Student: The target is a TF-B3 domain-containing protein from Arachis, possibly just one domain of it: MPSLANFRFFKFIIPNMDNQIRMPTALSNLVRETMSNPIEISTTNGQSWSISWGVEEEHPHRIVFTGGWRDFCKHYHLRISSMLLLSYHQPKFFYVAIHGTSFCEINYGR

The starting minibinder is: MSAIERIIAKLRELSKNSDVKVVIDGKDDAVIFDRKTGKQVEPKRILEIIDRAAKRVEEEEAAQ

This is the structural model for those sequences.
């Protein structure tokens, strides 16, 4: 099986994503047995977040980020139509670029 | 239909007749592959594709 060095996808923020967010089925199928828990999420300017996750019991068993996700959303003021561009770097971290409603990357501040 | 849902629908249409394949898992996310190479497109190209789709939706709504 070829090694996946990066898996890239984007997500729009829609209602009811403030406490949890689901990963794509394609990513979940590849990594749910190997991904670190908690997982580290790093913004493009180097801020780091520890996020716990689980796997849905129902098919297709998607990975769901849960613990820590609400704090991440509050810190960056994620709103409906915000967009996340994510790259998974196995086995232990995601890079995330956060884009506002104009699709410009946000100012990550403090 | 929300603006996000319209953009996702536009991306699904784009997948049918273009050099990219867009795999969509619901209303809110996608993975984009280059059909020629079979590999995921680079982040800059993802942003360009999304921006183009969003502009197309705006243009179609303005024409209504």
């Amino acid at each position: 099986m070829p090694s996946l060095a990066n898996f890239r996808f984007f997500k729009f923020i829609i209602p009811n994503m403030d406490n949890q967010i689901r990963m794509p089925t394609a990513l979940s199928n590849l990594v749910r047995e190997t991904m670190s828990n908690p997982i580290e999420i790093s913004t493009t300017n180097g801020q780091s977040w520890s996020i716990s996750w689980g796997v849905e019991e129902e098919h297709p068993h998607r990975i769901v980020f849960t613990g820590g996700w609400r704090d991440f959303c509050k810190h960056y003021h994620l709103r409906i139509s915000s967009m996340l561009l994510l790259s998974y770097h196995q086995p232990k971290f995601f890079y995330v670029a956060i884009h506002g409603t104009s699709f410009c990357e946000i100012n990550y501040g403090r | 239909m929300s603006a996000i849902e319209r953009i996702i629908a536009k991306l699904r249409e784009l997948s049918k007749n273009s050099d990219v394949k867009v795999v969509i898992d619901g209303k809110d996310d996608a993975v984009i592959f280059d059909r020629k190479t079979g590999k995921q497109v680079e982040p800059k190209r993802i942003l360009e594709i999304i921006d183009r789709a969003a502009k197309r939706v705006e243009e179609e709504e303005a024409a209504q």

Tutor: All structures and binding outcomes here come from computation, not measurement.

Student: What happens with Leu11→Val and Asp25→Trp in the binder?

Tutor: Leu11, in helix 1, rests on target Phe10. Asp25, in strand 1, touches target Pro24 and hydrogen-bonds with Thr25 and Arg62. The pair is predicted to diminish binding, and the mutant cannot be placed reliably. Valine's shorter reach or the loss of aspartate's polar contacts could be responsible.

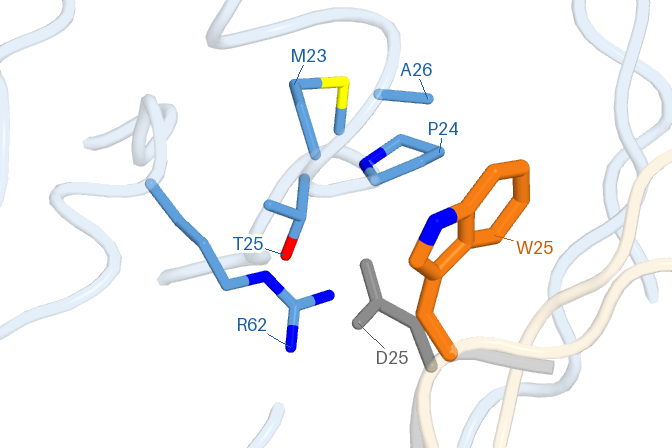
Asp25→Trp near target Pro24, Thr25 and Arg62, with the old side chain gray, the new one orange and target residues blue. The close-ups each come from a single predicted structure, whose polar contacts are dashed; the discussion ignores those that don't recur across predictions.

Student: And Gln40→Lys alone?

Tutor: This loop glutamine lies against target Phe7 and Arg8, making hydrogen bonds with Arg8 that involve both backbones. Lysine is predicted to destabilize the complex severely, leaving no trustworthy pose. Its side chain cannot accept a hydrogen bond, and its charge may repel the arginine.

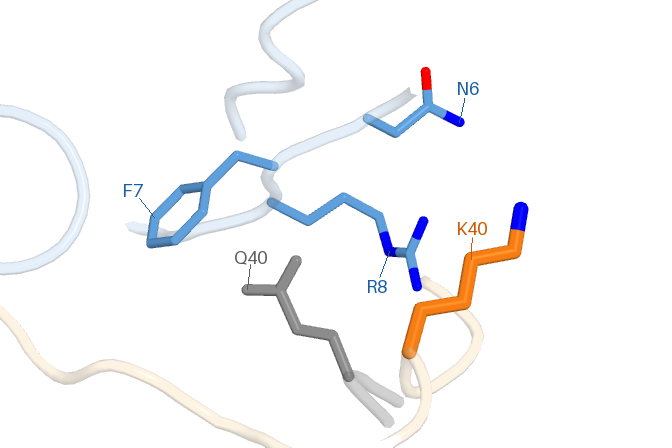
Gln40→Lys, laid onto the earlier design's pose, beside target Asn6, Phe7 and Arg8.

Student: What about Ile7→Val with Ala30→Leu?

Tutor: Ile7 in helix 1 contacts target Phe12, while Ala30 in strand 2 touches target Phe10 and pairs with its backbone. Predicted binding diminishes sharply, and no dependable arrangement emerges. Leucine may crowd the paired strands, though trimming residue 7 could also matter.

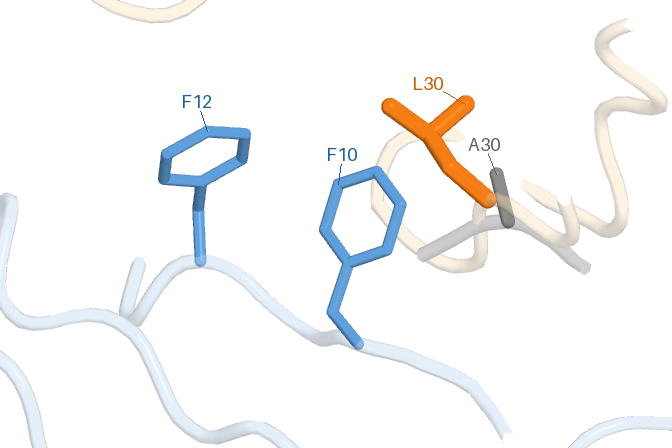
Ala30→Leu with target Phe10 and Phe12.

Student: How do Ile4→Val and Val41→Tyr fare?

Tutor: Ile4 in helix 1 meets target Phe12, Ile14 and Ser81; the loop residue Val41 hydrogen-bonds to target Arg8 through its backbone. Predicted binding is essentially unchanged, so the starting design remains the current lead. Val4 loses Ile14 but keeps the other two, and Tyr41 retains the bond, which needs no particular side chain.

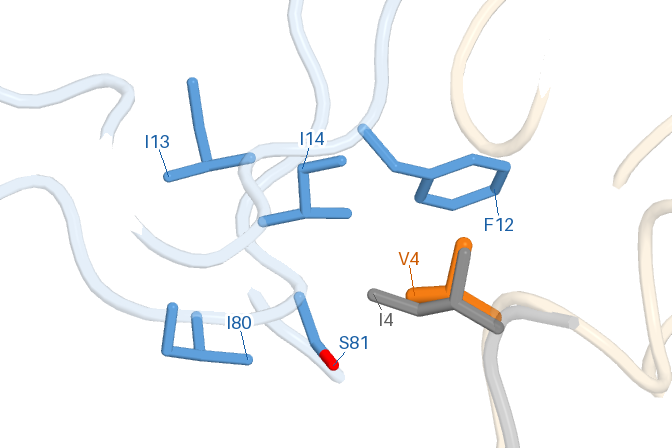
Ile4→Val near target Phe12, Ile14 and Ser81.

Student: What does Pro43→Leu do?

Tutor: Pro43, in helix 2, touches only target Arg8. This mutation is predicted to stabilize the complex greatly, and the mutant becomes the current lead. Leucine keeps Arg8 and reaches target Leu85 and Leu86, while binder Ile46 gains target Arg8 and Phe9. The longer side chain probably covers hydrophobic surface that proline could not reach.

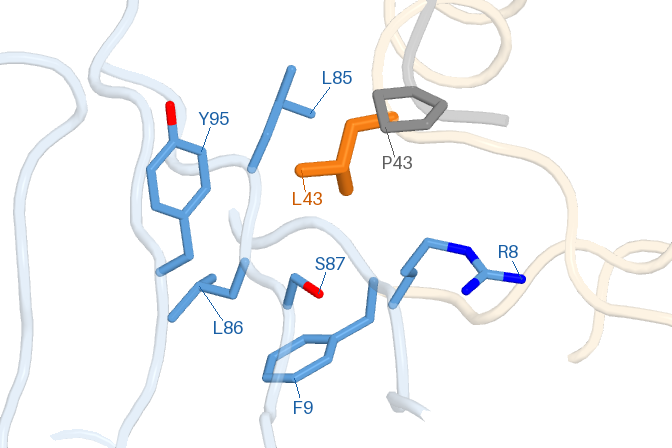
Pro43→Leu among target Arg8, Leu85, Leu86 and Tyr95.

Student: Suppose we add Asp29→Gly and Val31→Leu?

Tutor: Both sit in strand 2. Asp29 forms salt bridges with target Lys11 and Arg62, and Val31 leans on target Phe7. Together they are predicted to boost binding substantially, so both join Leu43 in the current lead. Gly29 gives up the bridges, while Leu31 spreads across target Phe7, Phe9 and Pro24, and binder Lys27 gains target Ile14. Broader nonpolar packing may outweigh the charge pairs, or glycine may ease the strand's fit.

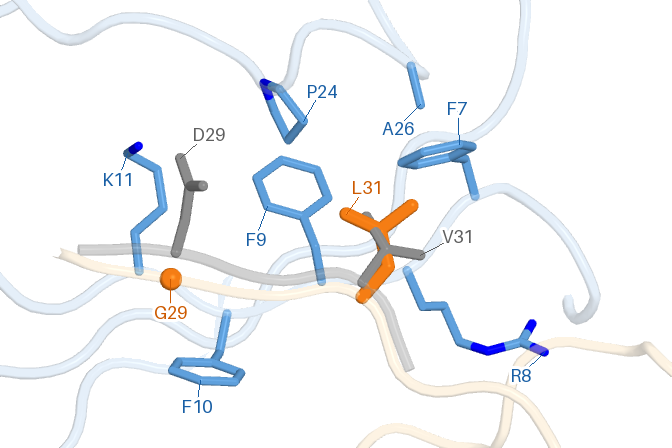
Val31→Leu and Asp29→Gly near target Phe7, Phe9, Lys11 and Pro24.

Student: What comes of Gln40→Trp with Val41→Ile?

Tutor: Both original loop residues hydrogen-bond with target Arg8. The mutant is predicted to destabilize the complex considerably. Ile41 keeps its backbone bond. Trp40 touches target Pro2, Asn6, Phe7 and Arg8 and bonds to the Ser3 backbone, but loses glutamine's bonds to Arg8. Binder Ile46 also leaves target Phe9 and Leu85. The new contacts seem a poor substitute for the old ones.

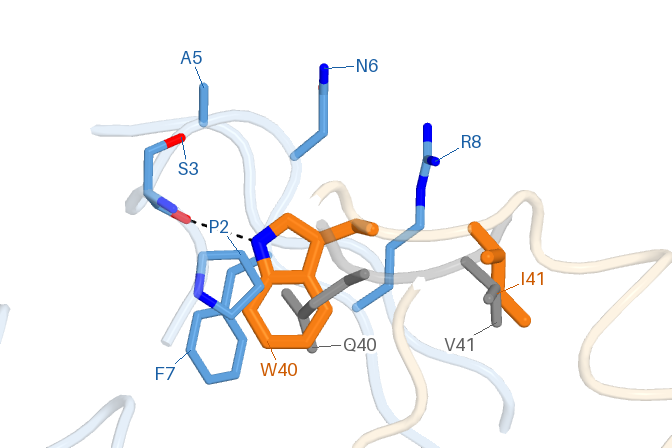
Gln40→Trp and Val41→Ile beside target Pro2, Ser3, Phe7 and Arg8.

Student: And Ala54→Glu?

Tutor: Ala54, in helix 2, sits against target Phe103. Glutamate is predicted to diminish binding. It still touches the ring but finds no charged partner, so the cost may lie in putting a carboxylate beside a nonpolar surface.

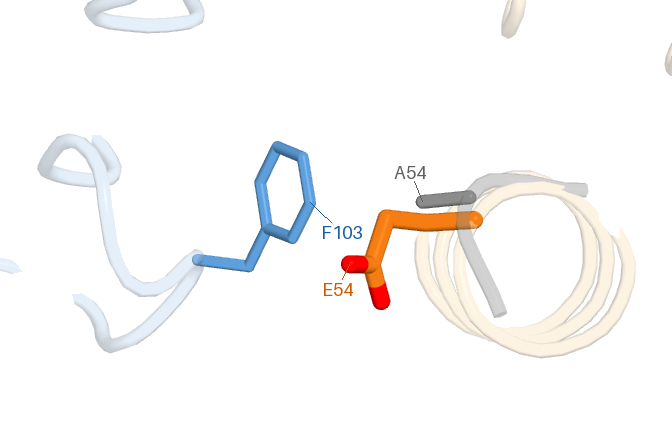
Ala54→Glu next to target Phe103.

Student: How about Ile4→Lys plus Glu42→Gln?

Tutor: Ile4 covers target Phe12, Ile14 and Ser81, whereas Glu42 in the loop now only grazes target Arg8. The prediction is a destabilized complex. Lys4 loses Ile14 but hydrogen-bonds to the target backbone at Ile13 and Ile80; Gln42 stays peripheral. Valine also lost Ile14 with no net harm, so lysine's charge, or removing the acid near Arg8, is a likelier cause.

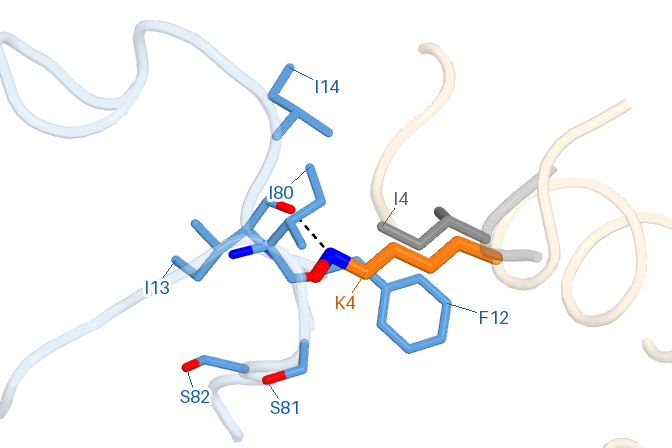
Ile4→Lys near target Phe12, Ile13, Ile14 and Ile80.

Student: What about Val41→Asp by itself?

Tutor: Valine's contact is its backbone bond to target Arg8. Aspartate is predicted to diminish binding steeply. That bond survives, and no salt bridge forms, while binder Ile46 loses target Arg8 and binder Asp25 loses its bond to target Thr25. The contacts offer no clear explanation. Since tyrosine was tolerated, the loop may be sensitive to charge here.

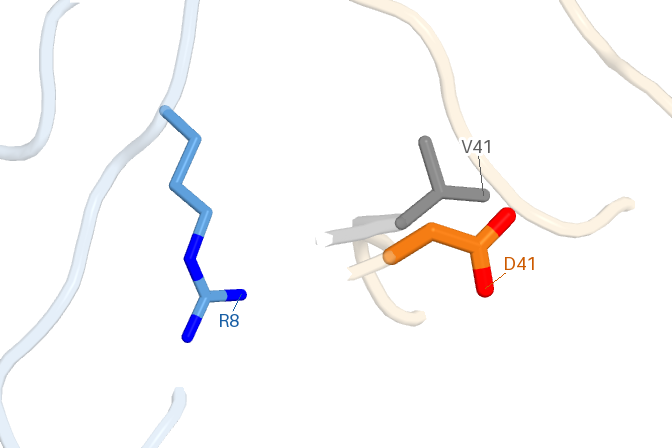
Val41→Asp beside target Arg8.

Student: What is the effect of Ile50→Tyr?

Tutor: From helix 2, Ile50 nestles among target Phe10, Met83 and Phe103. Tyrosine is predicted to destabilize the complex markedly. It keeps Met83 and Phe103 but trades Phe10 for Phe12, and binder Ile8 also loses that Phe10 contact. A rigid ring with a polar tip probably fits this hydrophobic cluster poorly.

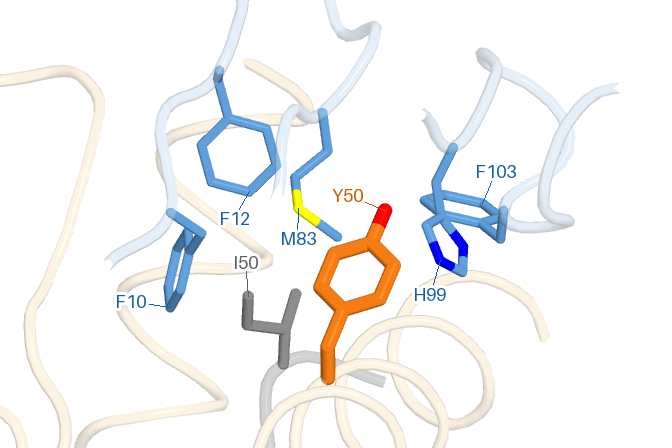
Ile50→Tyr among target Phe10, Phe12, Met83 and Phe103.

Student: And Ile8→Val together with Leu43→Pro?

Tutor: Ile8 in helix 1 spans target Phe10 and Phe12; Leu43 now touches target Arg8, Leu85, Leu86 and Tyr95. A large fall in binding is predicted. Val8 keeps only Phe12, and Pro43 only Arg8. This agrees with leucine's earlier gain at 43, although the smaller residue 8 may share the blame.

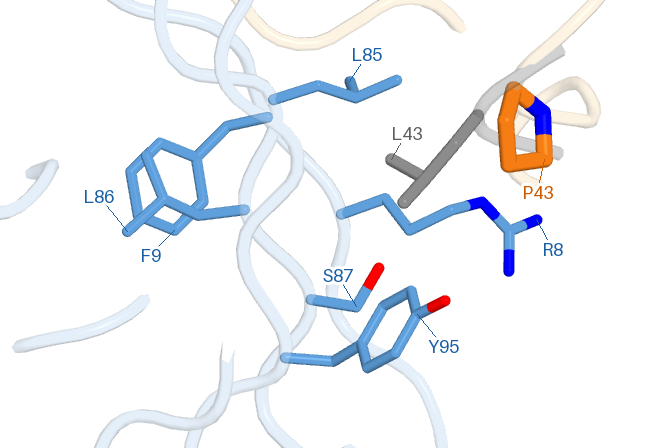
Leu43→Pro near target Arg8, Leu85, Leu86 and Tyr95.

Student: What if Ile8→Leu accompanies Gly29→Asp?

Tutor: Ile8 lies on target Phe10 and Phe12, and Gly29 just brushes target Phe10 and Lys11. This combination is predicted to diminish binding heavily. Leu8 keeps both rings, and Asp29 restores the salt bridges to target Lys11 and Arg62, but binder Asp25 loses target Pro24 and binder Lys27 loses target Ile14. Glycine may be valuable in itself, though leucine's different shape is not ruled out.

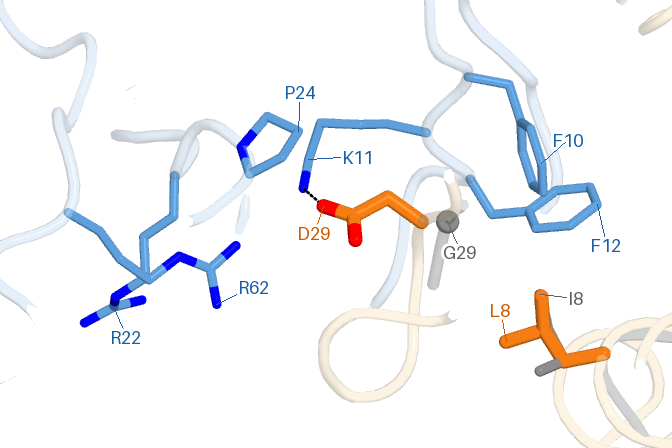
Gly29→Asp and Ile8→Leu with target Phe10, Lys11, Phe12 and Arg62.

Student: How does Val41→Trp with Glu42→Trp turn out?

Tutor: Val41 supplies a backbone bond to target Arg8, which Glu42 hardly touches. The modelled complex is strongly destabilized, and its pose is uncertain. Tyrosine fitted at 41, so a ring alone seems an insufficient explanation; neighboring tryptophans may be too bulky for the loop.

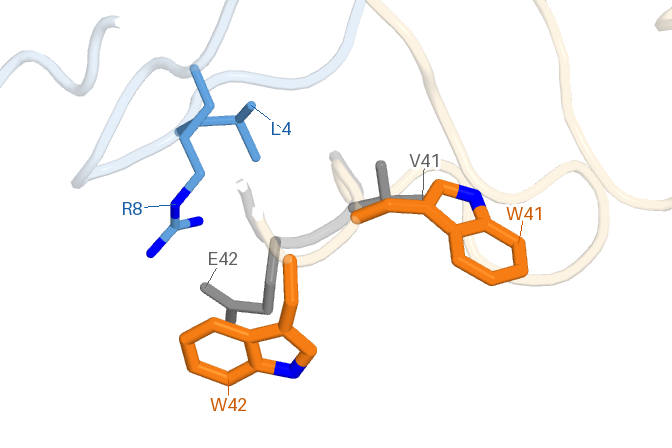
Glu42→Trp and Val41→Trp near target Leu4 and Arg8.

Student: What about Asp28→Phe and Leu31→Lys?

Tutor: Asp28 in strand 2 forms a salt bridge with target Lys11, pairs with the Phe12 backbone and touches Ile14 and Met17. Leu31 covers target Phe7, Phe9 and Pro24. The mutations are predicted to diminish binding drastically, with no reliable placement. One removes a charge partner and the other brings charge to a nonpolar patch; either could unsettle the strand.

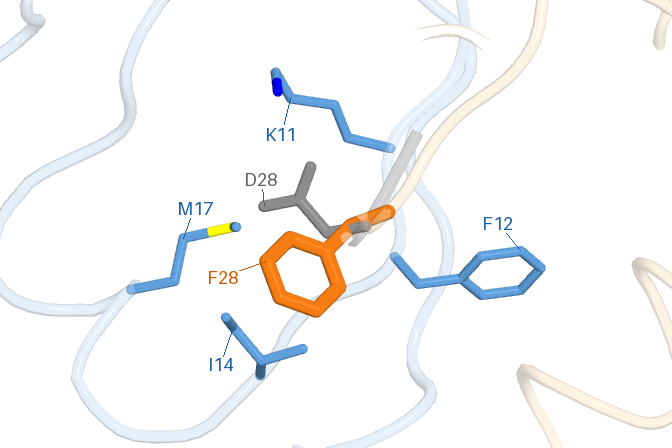
Asp28→Phe beside target Lys11, Phe12, Ile14 and Met17.

Student: And Gln40→Glu combined with Ile50→Tyr?

Tutor: Gln40 hydrogen-bonds with target Arg8, and Ile50 contacts target Phe10, Met83 and Phe103. Major destabilization is predicted, without a credible pose. Tyr50 was already costly alone, so this says little about glutamate, whose side chain lacks glutamine's hydrogen-bond donor.

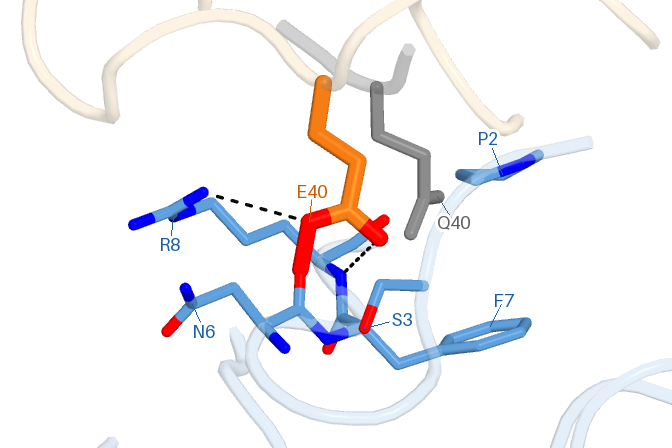
Gln40→Glu near target Asn6, Phe7 and Arg8.

Student: What happens with Glu42→Asp and Ile46→Met?

Tutor: Glu42 skims target Arg8, while Ile46 in helix 2 meets target Arg8, Phe9, Phe10 and Leu85. Predicted binding stays about level, and the current lead stands. Asp42 remains marginal. Met46 keeps everything but Leu85, which binder Leu47 picks up. A flexible hydrophobic side chain apparently serves much as isoleucine does.

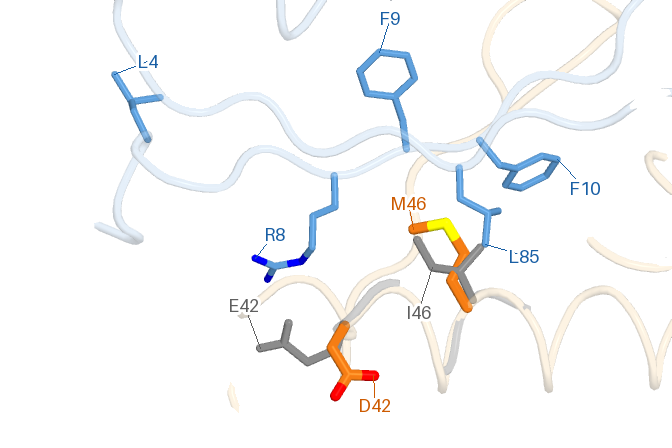
Ile46→Met and Glu42→Asp with target Arg8, Phe9, Phe10 and Leu85.

Student: How about Leu31→Arg and Leu47→Val?

Tutor: Leu31 lies over target Phe7, Phe9 and Pro24, and Leu47 in helix 2 touches target His99. These are predicted to destabilize the complex badly. Arg31 keeps the phenylalanines but loses Pro24, while Val47 keeps His99 and adds target Leu85. As with lysine, charge at 31 looks unsuitable, though neither mutation was tested alone.

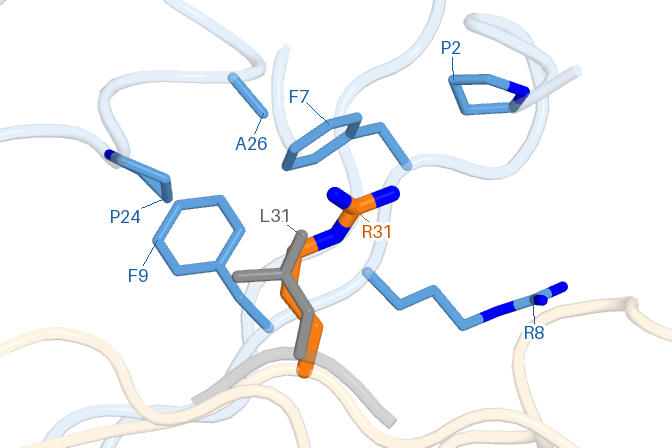
Leu31→Arg near target Phe7, Phe9 and Pro24.

Student: And Ala30→Gly with Asp51→Lys?

Tutor: Ala30 touches target Phe10 and pairs with its backbone; Asp51 in helix 2 scarcely reaches target Phe103. The mutant is predicted to boost binding and becomes the current lead. Gly30 keeps only the backbone pairing, binder Ile32 regains target Phe10, and Lys51 settles against target Phe103. Glycine may make room around Phe10, or lysine's long hydrocarbon stem may suit Phe103; their effects cannot be separated.

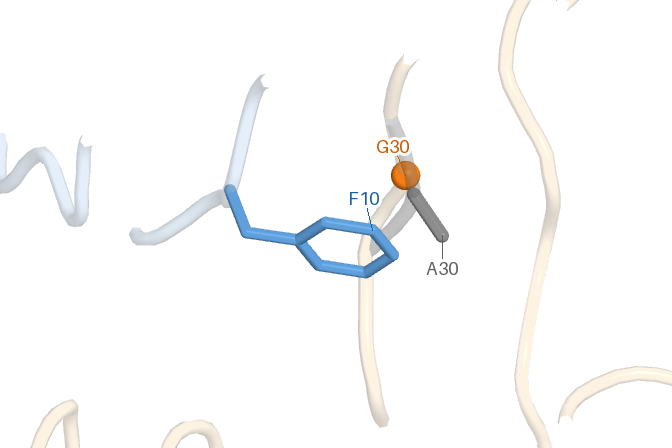
Ala30→Gly beside target Phe10.

Student: Which design is best overall?

Tutor: That one, carrying Asp29→Gly, Ala30→Gly, Val31→Leu, Pro43→Leu and Asp51→Lys. Its interface is modelled with confidence, and it is predicted to bind far better than the start: MSAIERIIAKLRELSKNSDVKVVIDGKDGGLIFDRKTGKQVELKRILEIIKRAAKRVEEEEAAQ

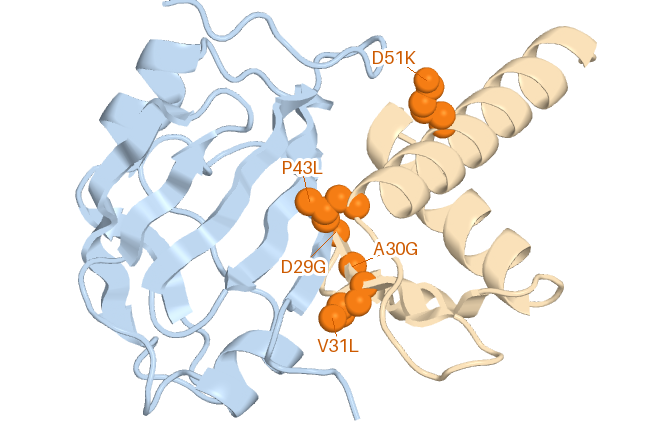
The final complex, with the target pale blue, the binder pale orange and side chains that differ from the start as orange spheres.

Student: So what does this target want from a binder?

Tutor: The predictions favor a strand paired with the target backbone at Phe10 and Phe12, supported by hydrophobic packing. Along that strand, they favor Asp28 facing target Lys11, glycines at 29 and 30, and leucine at 31 over target Phe7 and Phe9, although these preferences come from paired mutations. In the loop, they favor Gln40 hydrogen-bonding with target Arg8.

Aliphatic side chains suit the helices: binder positions 4, 7, 8 and 11 around target Phe10 and Phe12, isoleucine or methionine at 46, and isoleucine at 50 among target Phe10, Met83 and Phe103. Leu43, reaching target Leu85, Leu86 and Tyr95, gives the clearest single gain.

The predictions argue against lysine at 40, aspartate at 41, tyrosine at 50 and glutamate at 54, and less directly against bulk at 30 or positive charge at 31. Here, extra salt bridges or hydrogen bonds do not guarantee better predicted binding when nearby packing suffers.